An exposed phenylalanine, with an arginine one helical turn away, lay at the centre of the site on the target, a ribosomal protein L7Ae/L30e/S12e/Gadd45 domain-containing protein from Clostridia. The starting design was a helical minibinder of 66 residues. All structures and binding effects described here were computed, not measured.

Target sequence: MQNDKISTYLGFCIRSGKIVFGVDRAEALKKGVHLLIADSTLSENSMKVLVKLKEKFSCPLLVTEGVSLSELLHRPAVKAAAVKDKNLASAILTASASDAQYKLYSGGNN

Starting binder: MSEKLTQEEFDKLMEILFKLLREYAREHGLKGASPAAWPIVESDELFEKYMRILREELKKIRRARQ

Modelled complex:
Amino acid sequence: MQNDKISTYLGFCIRSGKIVFGVDRAEALKKGVHLLIADSTLSENSMKVLVKLKEKFSCPLLVTEGVSLSELLHRPAVKAAAVKDKNLASAILTASASDAQYKLYSGGNN
Amino acid sequence: MSEKLTQEEFDKLMEILFKLLREYAREHGLKGASPAAWPIVESDELFEKYMRILREELKKIRRARQ
């Protein structure tokens, strides 16, 4: 049920060019990232990069635990993404708050 | 050119989008929790059609608030 909303918002991001896939592409962005998303199976080293990017962009980092990010995006092997639209980012966050398949990253810098 | 949307405007437009996607699923015999975003990811024509509808609805929303 909530997957339909988030899947829809992600599809709209894809279609409108408001999302980039992968840690390397997200790291290349200078600004304008409003949400970072990571699959729970993302490597520890890649997650460390996303945590730094979370601080760089001052945006939330959402982690998928009960659903595959690659399946949500209909893109094989995608484990990280950056959303470049404020409204879509906010909609994804709001929908995720009532869905146990998603958790906000809360660790911050150690 | 996309215009900056308020959260309220965005929410209303998304409700319309979900209605369009549910109607699409019904018309094409898609059962249950079909991935509602799939048609707009796969079809330029459908995406452009829905974007035109959403733009017109935004105009109506803004006129009604005057």
């Amino acid at each position: 049920m909530q997957n339909d909303k988030i899947s829809t918002y992600l599809g709209f991001c894809i279609r409108s060019g408001k999302i980039v896939f992968g840690v390397d592409r997200a790291e290349a962005l200078k600004k304008g990232v409003h949400l970072l998303i990571a699959d729970s199976t993302l490597s520890e080293n890649s997650m460390k990069v996303l945590v730094k990017l979370k601080e760089k962009f001052s945006c939330p980092l959402l982690v998928t635990e009960g659903v595959s990010l690659s399946e949500l995006l209909h893109r094989p092997a995608v484990k990280a993404a950056a959303v470049k639209d404020k409204n879509l980012a906010s909609a994804i966050l709001t929908a995720s708050a009532s869905d146990a398949q998603y958790k906000l990253y809360s660790g911050g810098n150690n | 050119m996309s215009e900056k949307l308020t959260q309220e405007e965005f929410d209303k437009l998304m409700e319309i989008l979900f209605k369009l996607l549910r109607e699409y699923a019904r018309e094409h015999g898609l059962k249950g929790a079909s991935p509602a975003a799939w048609p707009i990811v796969e079809s330029d024509e459908l995406f452009e059609k829905y974007m035109r509808i959403l733009r017109e609805e935004l105009k109506k929303i803004r006129r009604a608030r005057q």

Trial 1 put tyrosine in place of Phe10, which lay in the binder's first helix against target Asn87, Leu88 and Ala91. According to the prediction, the variant bound worse than the starting design. It could not be placed reliably on the target, so any penalty for burying the added hydroxyl remained conjecture.

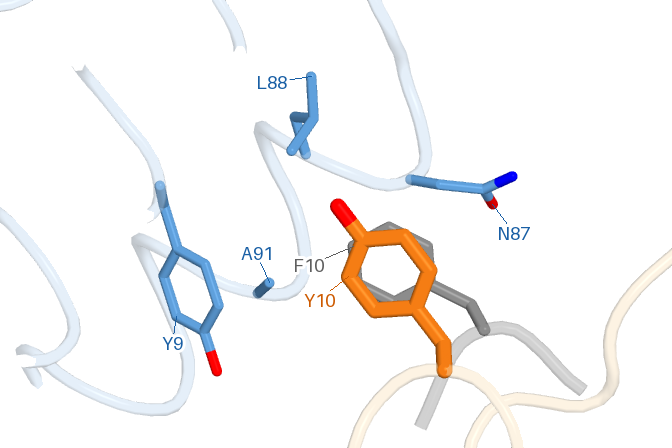
Tyrosine (orange) in place of binder Phe10 (gray), with target Tyr9, Asn87, Leu88 and Ala91 (blue). Dashes in these pictures mark polar contacts in a single prediction; the text goes by what most predictions agree on, which may be fewer bonds.

Trial 2 tested glutamine in place of Trp38, a second-helix residue resting on target His74. The change had essentially no effect on predicted binding and was not kept. Glutamine made no lasting contact, suggesting that the ring contributed little in the starting design.

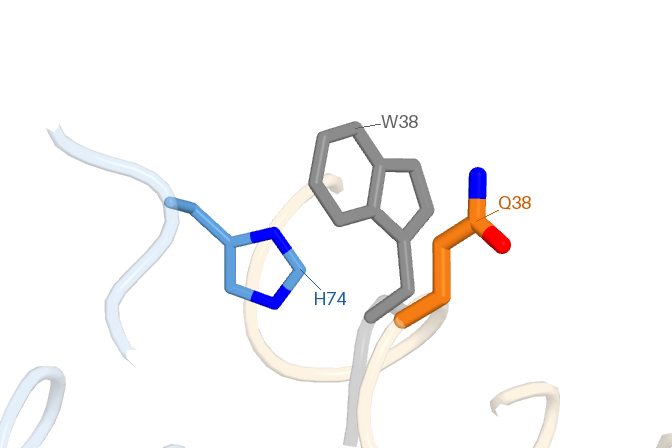
Glutamine in place of binder Trp38, with target His74.

Trial 3 introduced valine in place of Phe47, which reached from the third helix to target Phe12 and Arg15. Carrying valine, the design was predicted to be a weaker binder than the start. Its bound position was uncertain, but a short, branched side chain plausibly could not span the same gap.

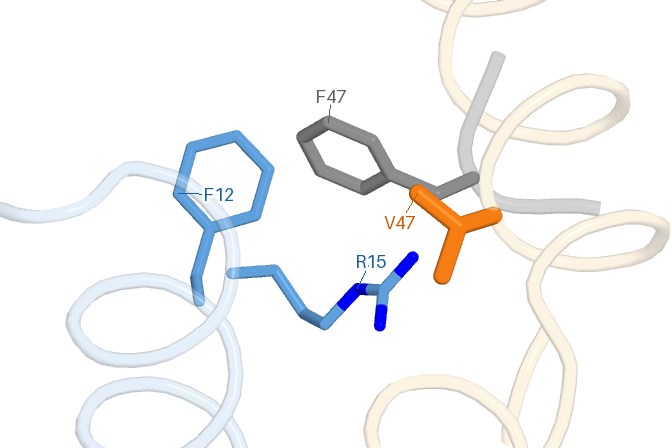
Valine in place of binder Phe47, with target Phe12 and Arg15.

Trial 4 put tryptophan in place of Phe47, the same neighbour of target Phe12 and Arg15. The variant was predicted to bind far better than the start and became the current lead. Tryptophan kept both partners, and its broader ring probably covered the phenyl ring and the flat guanidinium group more fully. Elsewhere, binder Gln7 engaged target Asn87 and binder Leu17 reached target Thr8, while binder Phe10 left target Ala91.

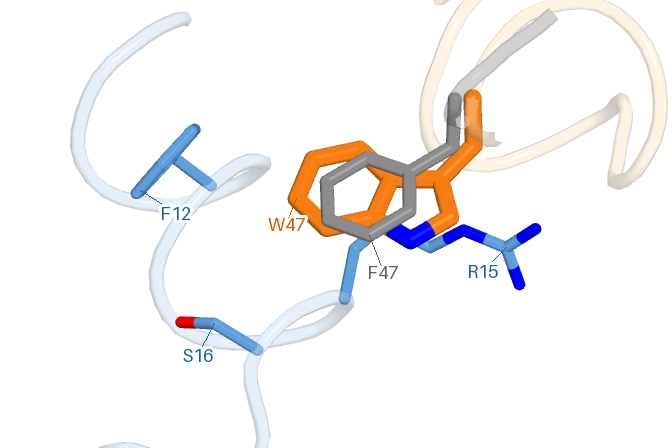
Tryptophan in place of binder Phe47, with target Phe12, Arg15 and Ser16.

Trial 5 tested phenylalanine in place of Gln7, a first-helix residue that lay against target Asn87 and hydrogen-bonded to its backbone. The change left computed binding about the same and was not kept. The ring met target Asn87, Ser90 and Ala91, while binder Phe10 and Ala36 gained contact with target Ala91 and Asp4, respectively. Added packing may have offset the lost hydrogen bond.

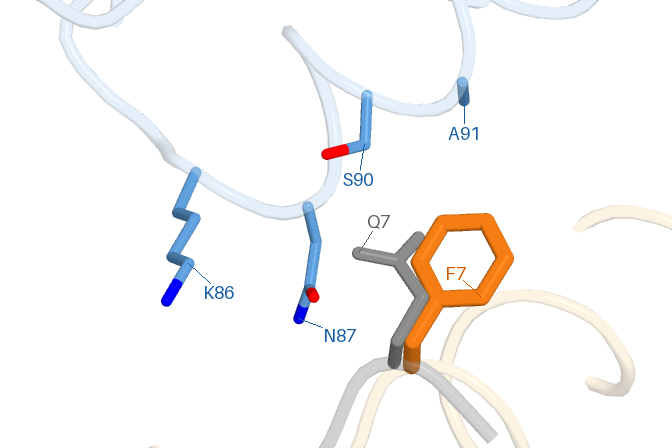
Phenylalanine in place of binder Gln7, with target Lys86, Asn87, Ser90 and Ala91.

Trial 6 introduced serine in place of Gly32, a loop residue without a stable target partner. With serine, the design was expected to be a weaker binder than the current lead. Serine grazed target Asp4, binder Trp38 bonded to target Ser7, and binder Phe10 regained target Ala91. However, binder Gln7 and Met14 lost target Asn87 and Phe12, respectively. The loop may have needed glycine's backbone freedom to seat the first helix.

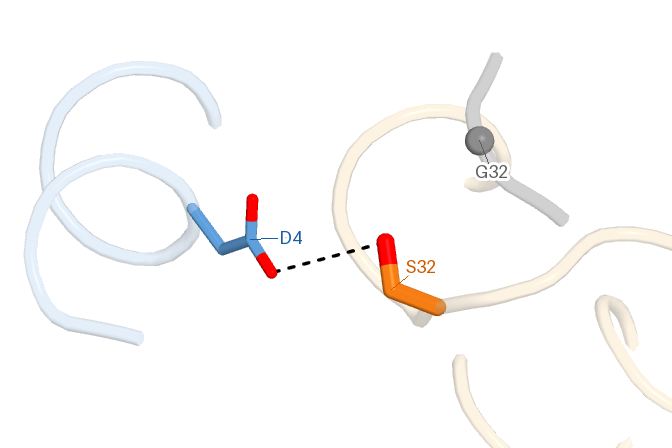
Serine in place of binder Gly32 near target Asp4, with the old binder laid onto the new pose.

Trial 7 again put tyrosine in place of Phe10, which in the Trp47 design touched target Asn87 and Leu88. According to the prediction, this variant bound far worse than the current lead. Tyrosine retained both contacts, but binder Leu5 lost its backbone hydrogen bond to target Asn87, while binder Glu15 gained a salt bridge to target Lys5. Both tyrosine trials suggested that this patch accommodated a hydroxyl poorly.

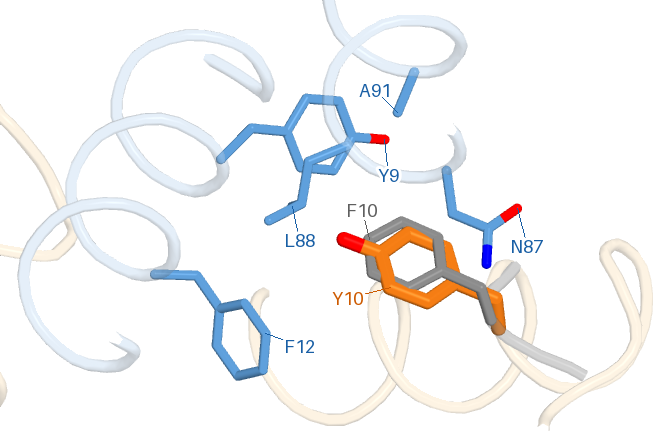
Tyrosine in place of binder Phe10, with target Tyr9, Phe12, Asn87, Leu88 and Ala91.

Trial 8 tested tryptophan in place of Ile40, whose backbone in the second helix hydrogen-bonded to target Arg15. The change weakened modelled binding. Tryptophan lay across target Thr8, Gly11 and Phe12 without that bond, so its bulk may have displaced the backbone.

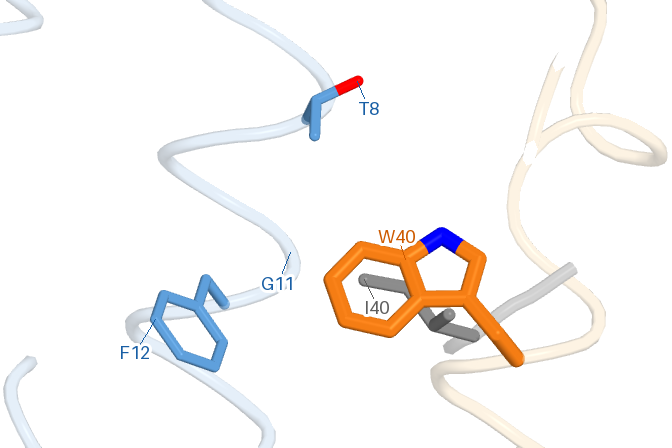
Tryptophan in place of binder Ile40, with target Thr8, Gly11 and Phe12.

Trial 9 introduced methionine in place of Asp11, a first-helix residue with no consistent target contact. Carrying methionine, the design was predicted to be a stronger binder than the current lead, which it replaced. Methionine only brushed target Tyr9 and Ala91. Removing a charge beside this largely nonpolar surface may have mattered as much as those light contacts.

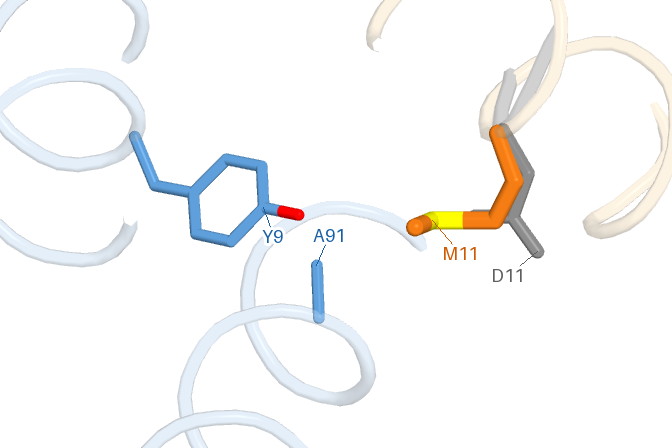
Methionine in place of binder Asp11, with target Tyr9 and Ala91.

Trial 10 put aspartate in place of Glu42, a second-helix residue in marginal contact with target Arg15. The variant was computed to bind worse than the current lead. Aspartate skimmed target Arg15 and His74, and binder Val41 gained a backbone hydrogen bond to that arginine. These contacts did not explain the decline.

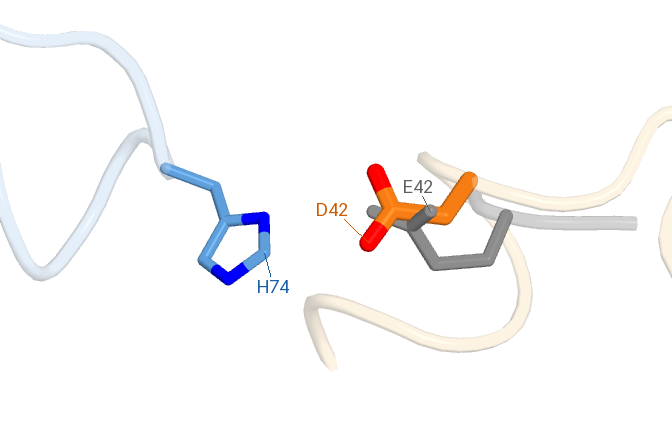
Aspartate in place of binder Glu42, with target His74.

Trial 11 tested lysine in place of Leu17, which pressed from the first helix against target Thr8 and Phe12. The change greatly weakened predicted binding. No dependable bound arrangement emerged, and the likely cause was the cost of burying a charge where leucine had met an aromatic ring.

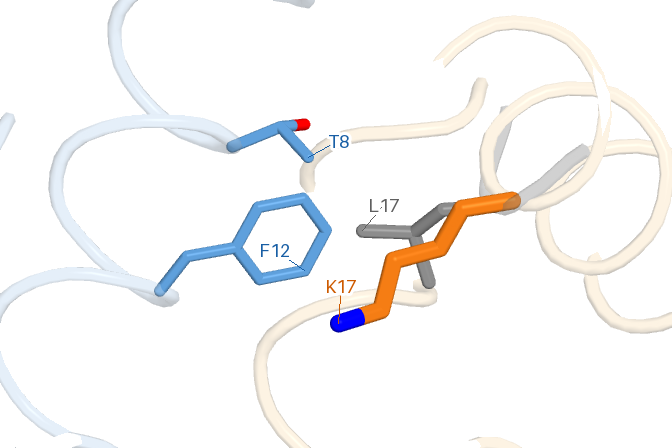
Lysine in place of binder Leu17, with target Thr8 and Phe12.

Trial 12 introduced valine in place of Met14, a first-helix residue touching target Tyr9 and Phe12. With valine, the design was expected to be a much weaker binder than the current lead. Valine reached only target Tyr9. Its shorter side chain, and perhaps its poorer fit to a helix, could account for the loss.

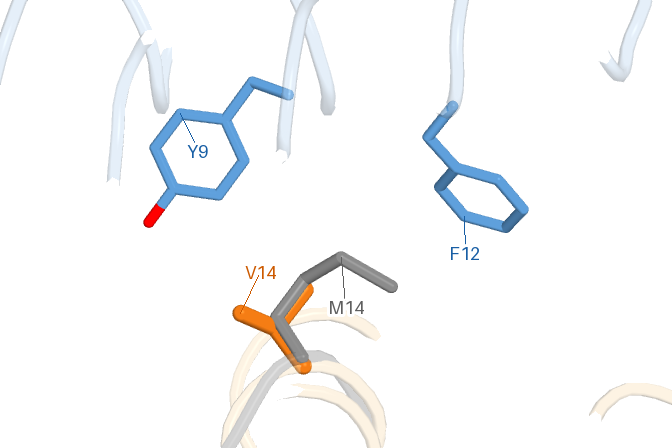
Valine in place of binder Met14, with target Tyr9 and Phe12.

Trial 13 put tyrosine in place of Trp47, which covered target Phe12 and Arg15. According to the prediction, the variant bound worse than the current lead. Tyrosine kept both partners, and binder Ala37 gained target Gly11. However, binder Leu17 left target Thr8, and hydrogen bonds from binder Trp38 to target His74 and from the binder's Ser43 backbone to target Arg15 disappeared. Of the side chains tried here, the largest ring apparently filled the space best.

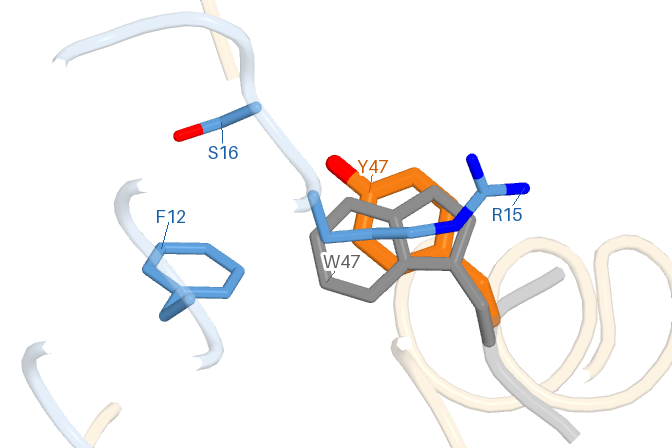
Tyrosine in place of binder Trp47, with target Phe12, Arg15 and Ser16.

Trial 14 tested lysine in place of Pro39, a second-helix residue with no persistent target contact. The change greatly improved predicted binding, and the variant became the current lead. Lysine also lacked a stable partner. Binder Ser2 gained hydrogen bonds to target Asp85 and Asn87, and binder Glu3 formed a salt bridge with target Lys18. Meanwhile, binder Met14 left target Phe12, binder Leu17 left target Thr8, and binder Trp38 lost its hydrogen bond to target His74. The benefit was presumably indirect: proline lacks the amide hydrogen used in helical bonding, and replacing it may have let the binder settle differently.

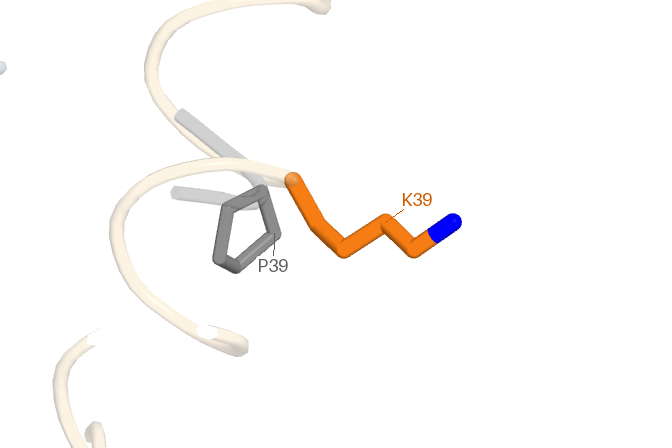
Lysine in place of binder Pro39, with no target residue close enough to be drawn.

Trial 15 introduced phenylalanine in place of Met1, at the binder's amino terminus, which had no regular target partner. Carrying phenylalanine, the design was predicted to be a weaker binder than the current lead. The ring found no partner either, and the salt bridge from binder Glu3 to target Lys18 vanished, possibly because the terminal loop shifted.

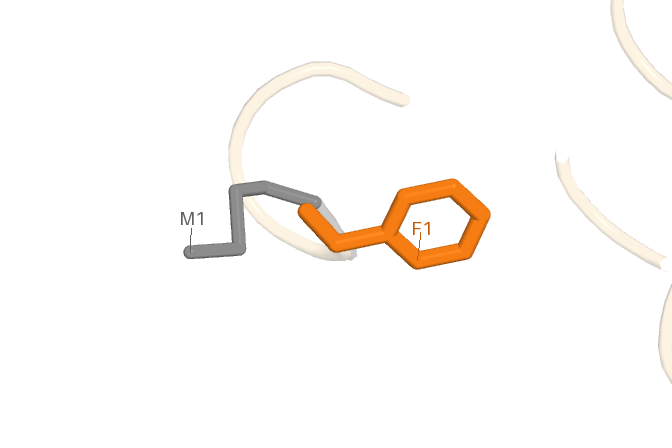
Phenylalanine in place of binder Met1, with no target residue close enough to be drawn.

Trial 16 again put phenylalanine in place of Gln7, which now only grazed target Lys86, Asn87, Ser90 and Ala91. In the prediction, the variant bound about as well as the current lead, and it was not kept. The ring settled against target Asn87, Ser90 and Ala91, as before, suggesting that extra packing there added little.

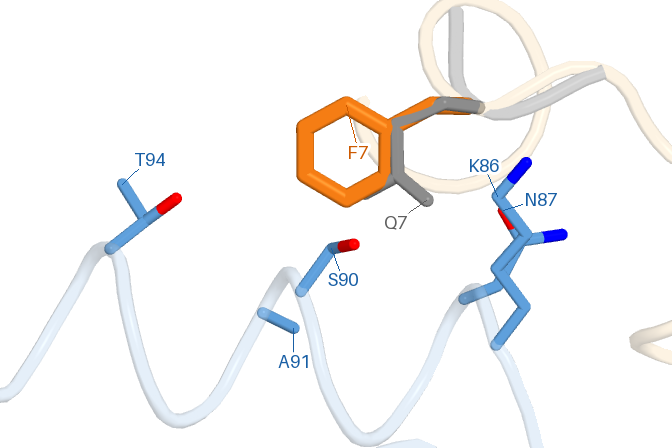
Phenylalanine in place of binder Gln7, with target Lys86, Asn87, Ser90, Ala91 and Thr94.

The best design came from trial 14 and was predicted to bind far better than the start. It carried methionine in place of Asp11, lysine in place of Pro39 and tryptophan in place of Phe47.

Final binder: MSEKLTQEEFMKLMEILFKLLREYAREHGLKGASPAAWKIVESDELWEKYMRILREELKKIRRARQ

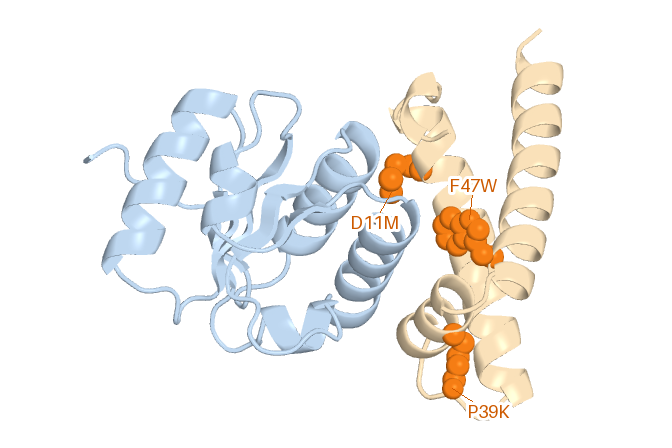
The final complex, with the target pale blue, the binder pale orange and the side chains that differ from the start as orange spheres.

Overall, the predictions favored nonpolar cover around target Phe12 and Arg15. Tryptophan was the preferred residue at binder position 47, accompanied by binder Val41, Met51 and the salt-bridging Asp44, which were never varied. Along the binder's first helix, they favored phenylalanine at 10 against target Asn87 and Leu88, long nonpolar side chains at 11 and 14 near target Ala91 and Tyr9, and leucine at 17 against target Phe12. Polar links from binder Ser2 and Glu3 completed the modelled interface at the amino terminus, while glycine was preferred at 32 and lysine over proline at 39. The predictions disfavored a hydroxyl at binder position 10, lysine at 17, shorter side chains at 14, 42 or 47, and bulky rings at 1 or 40.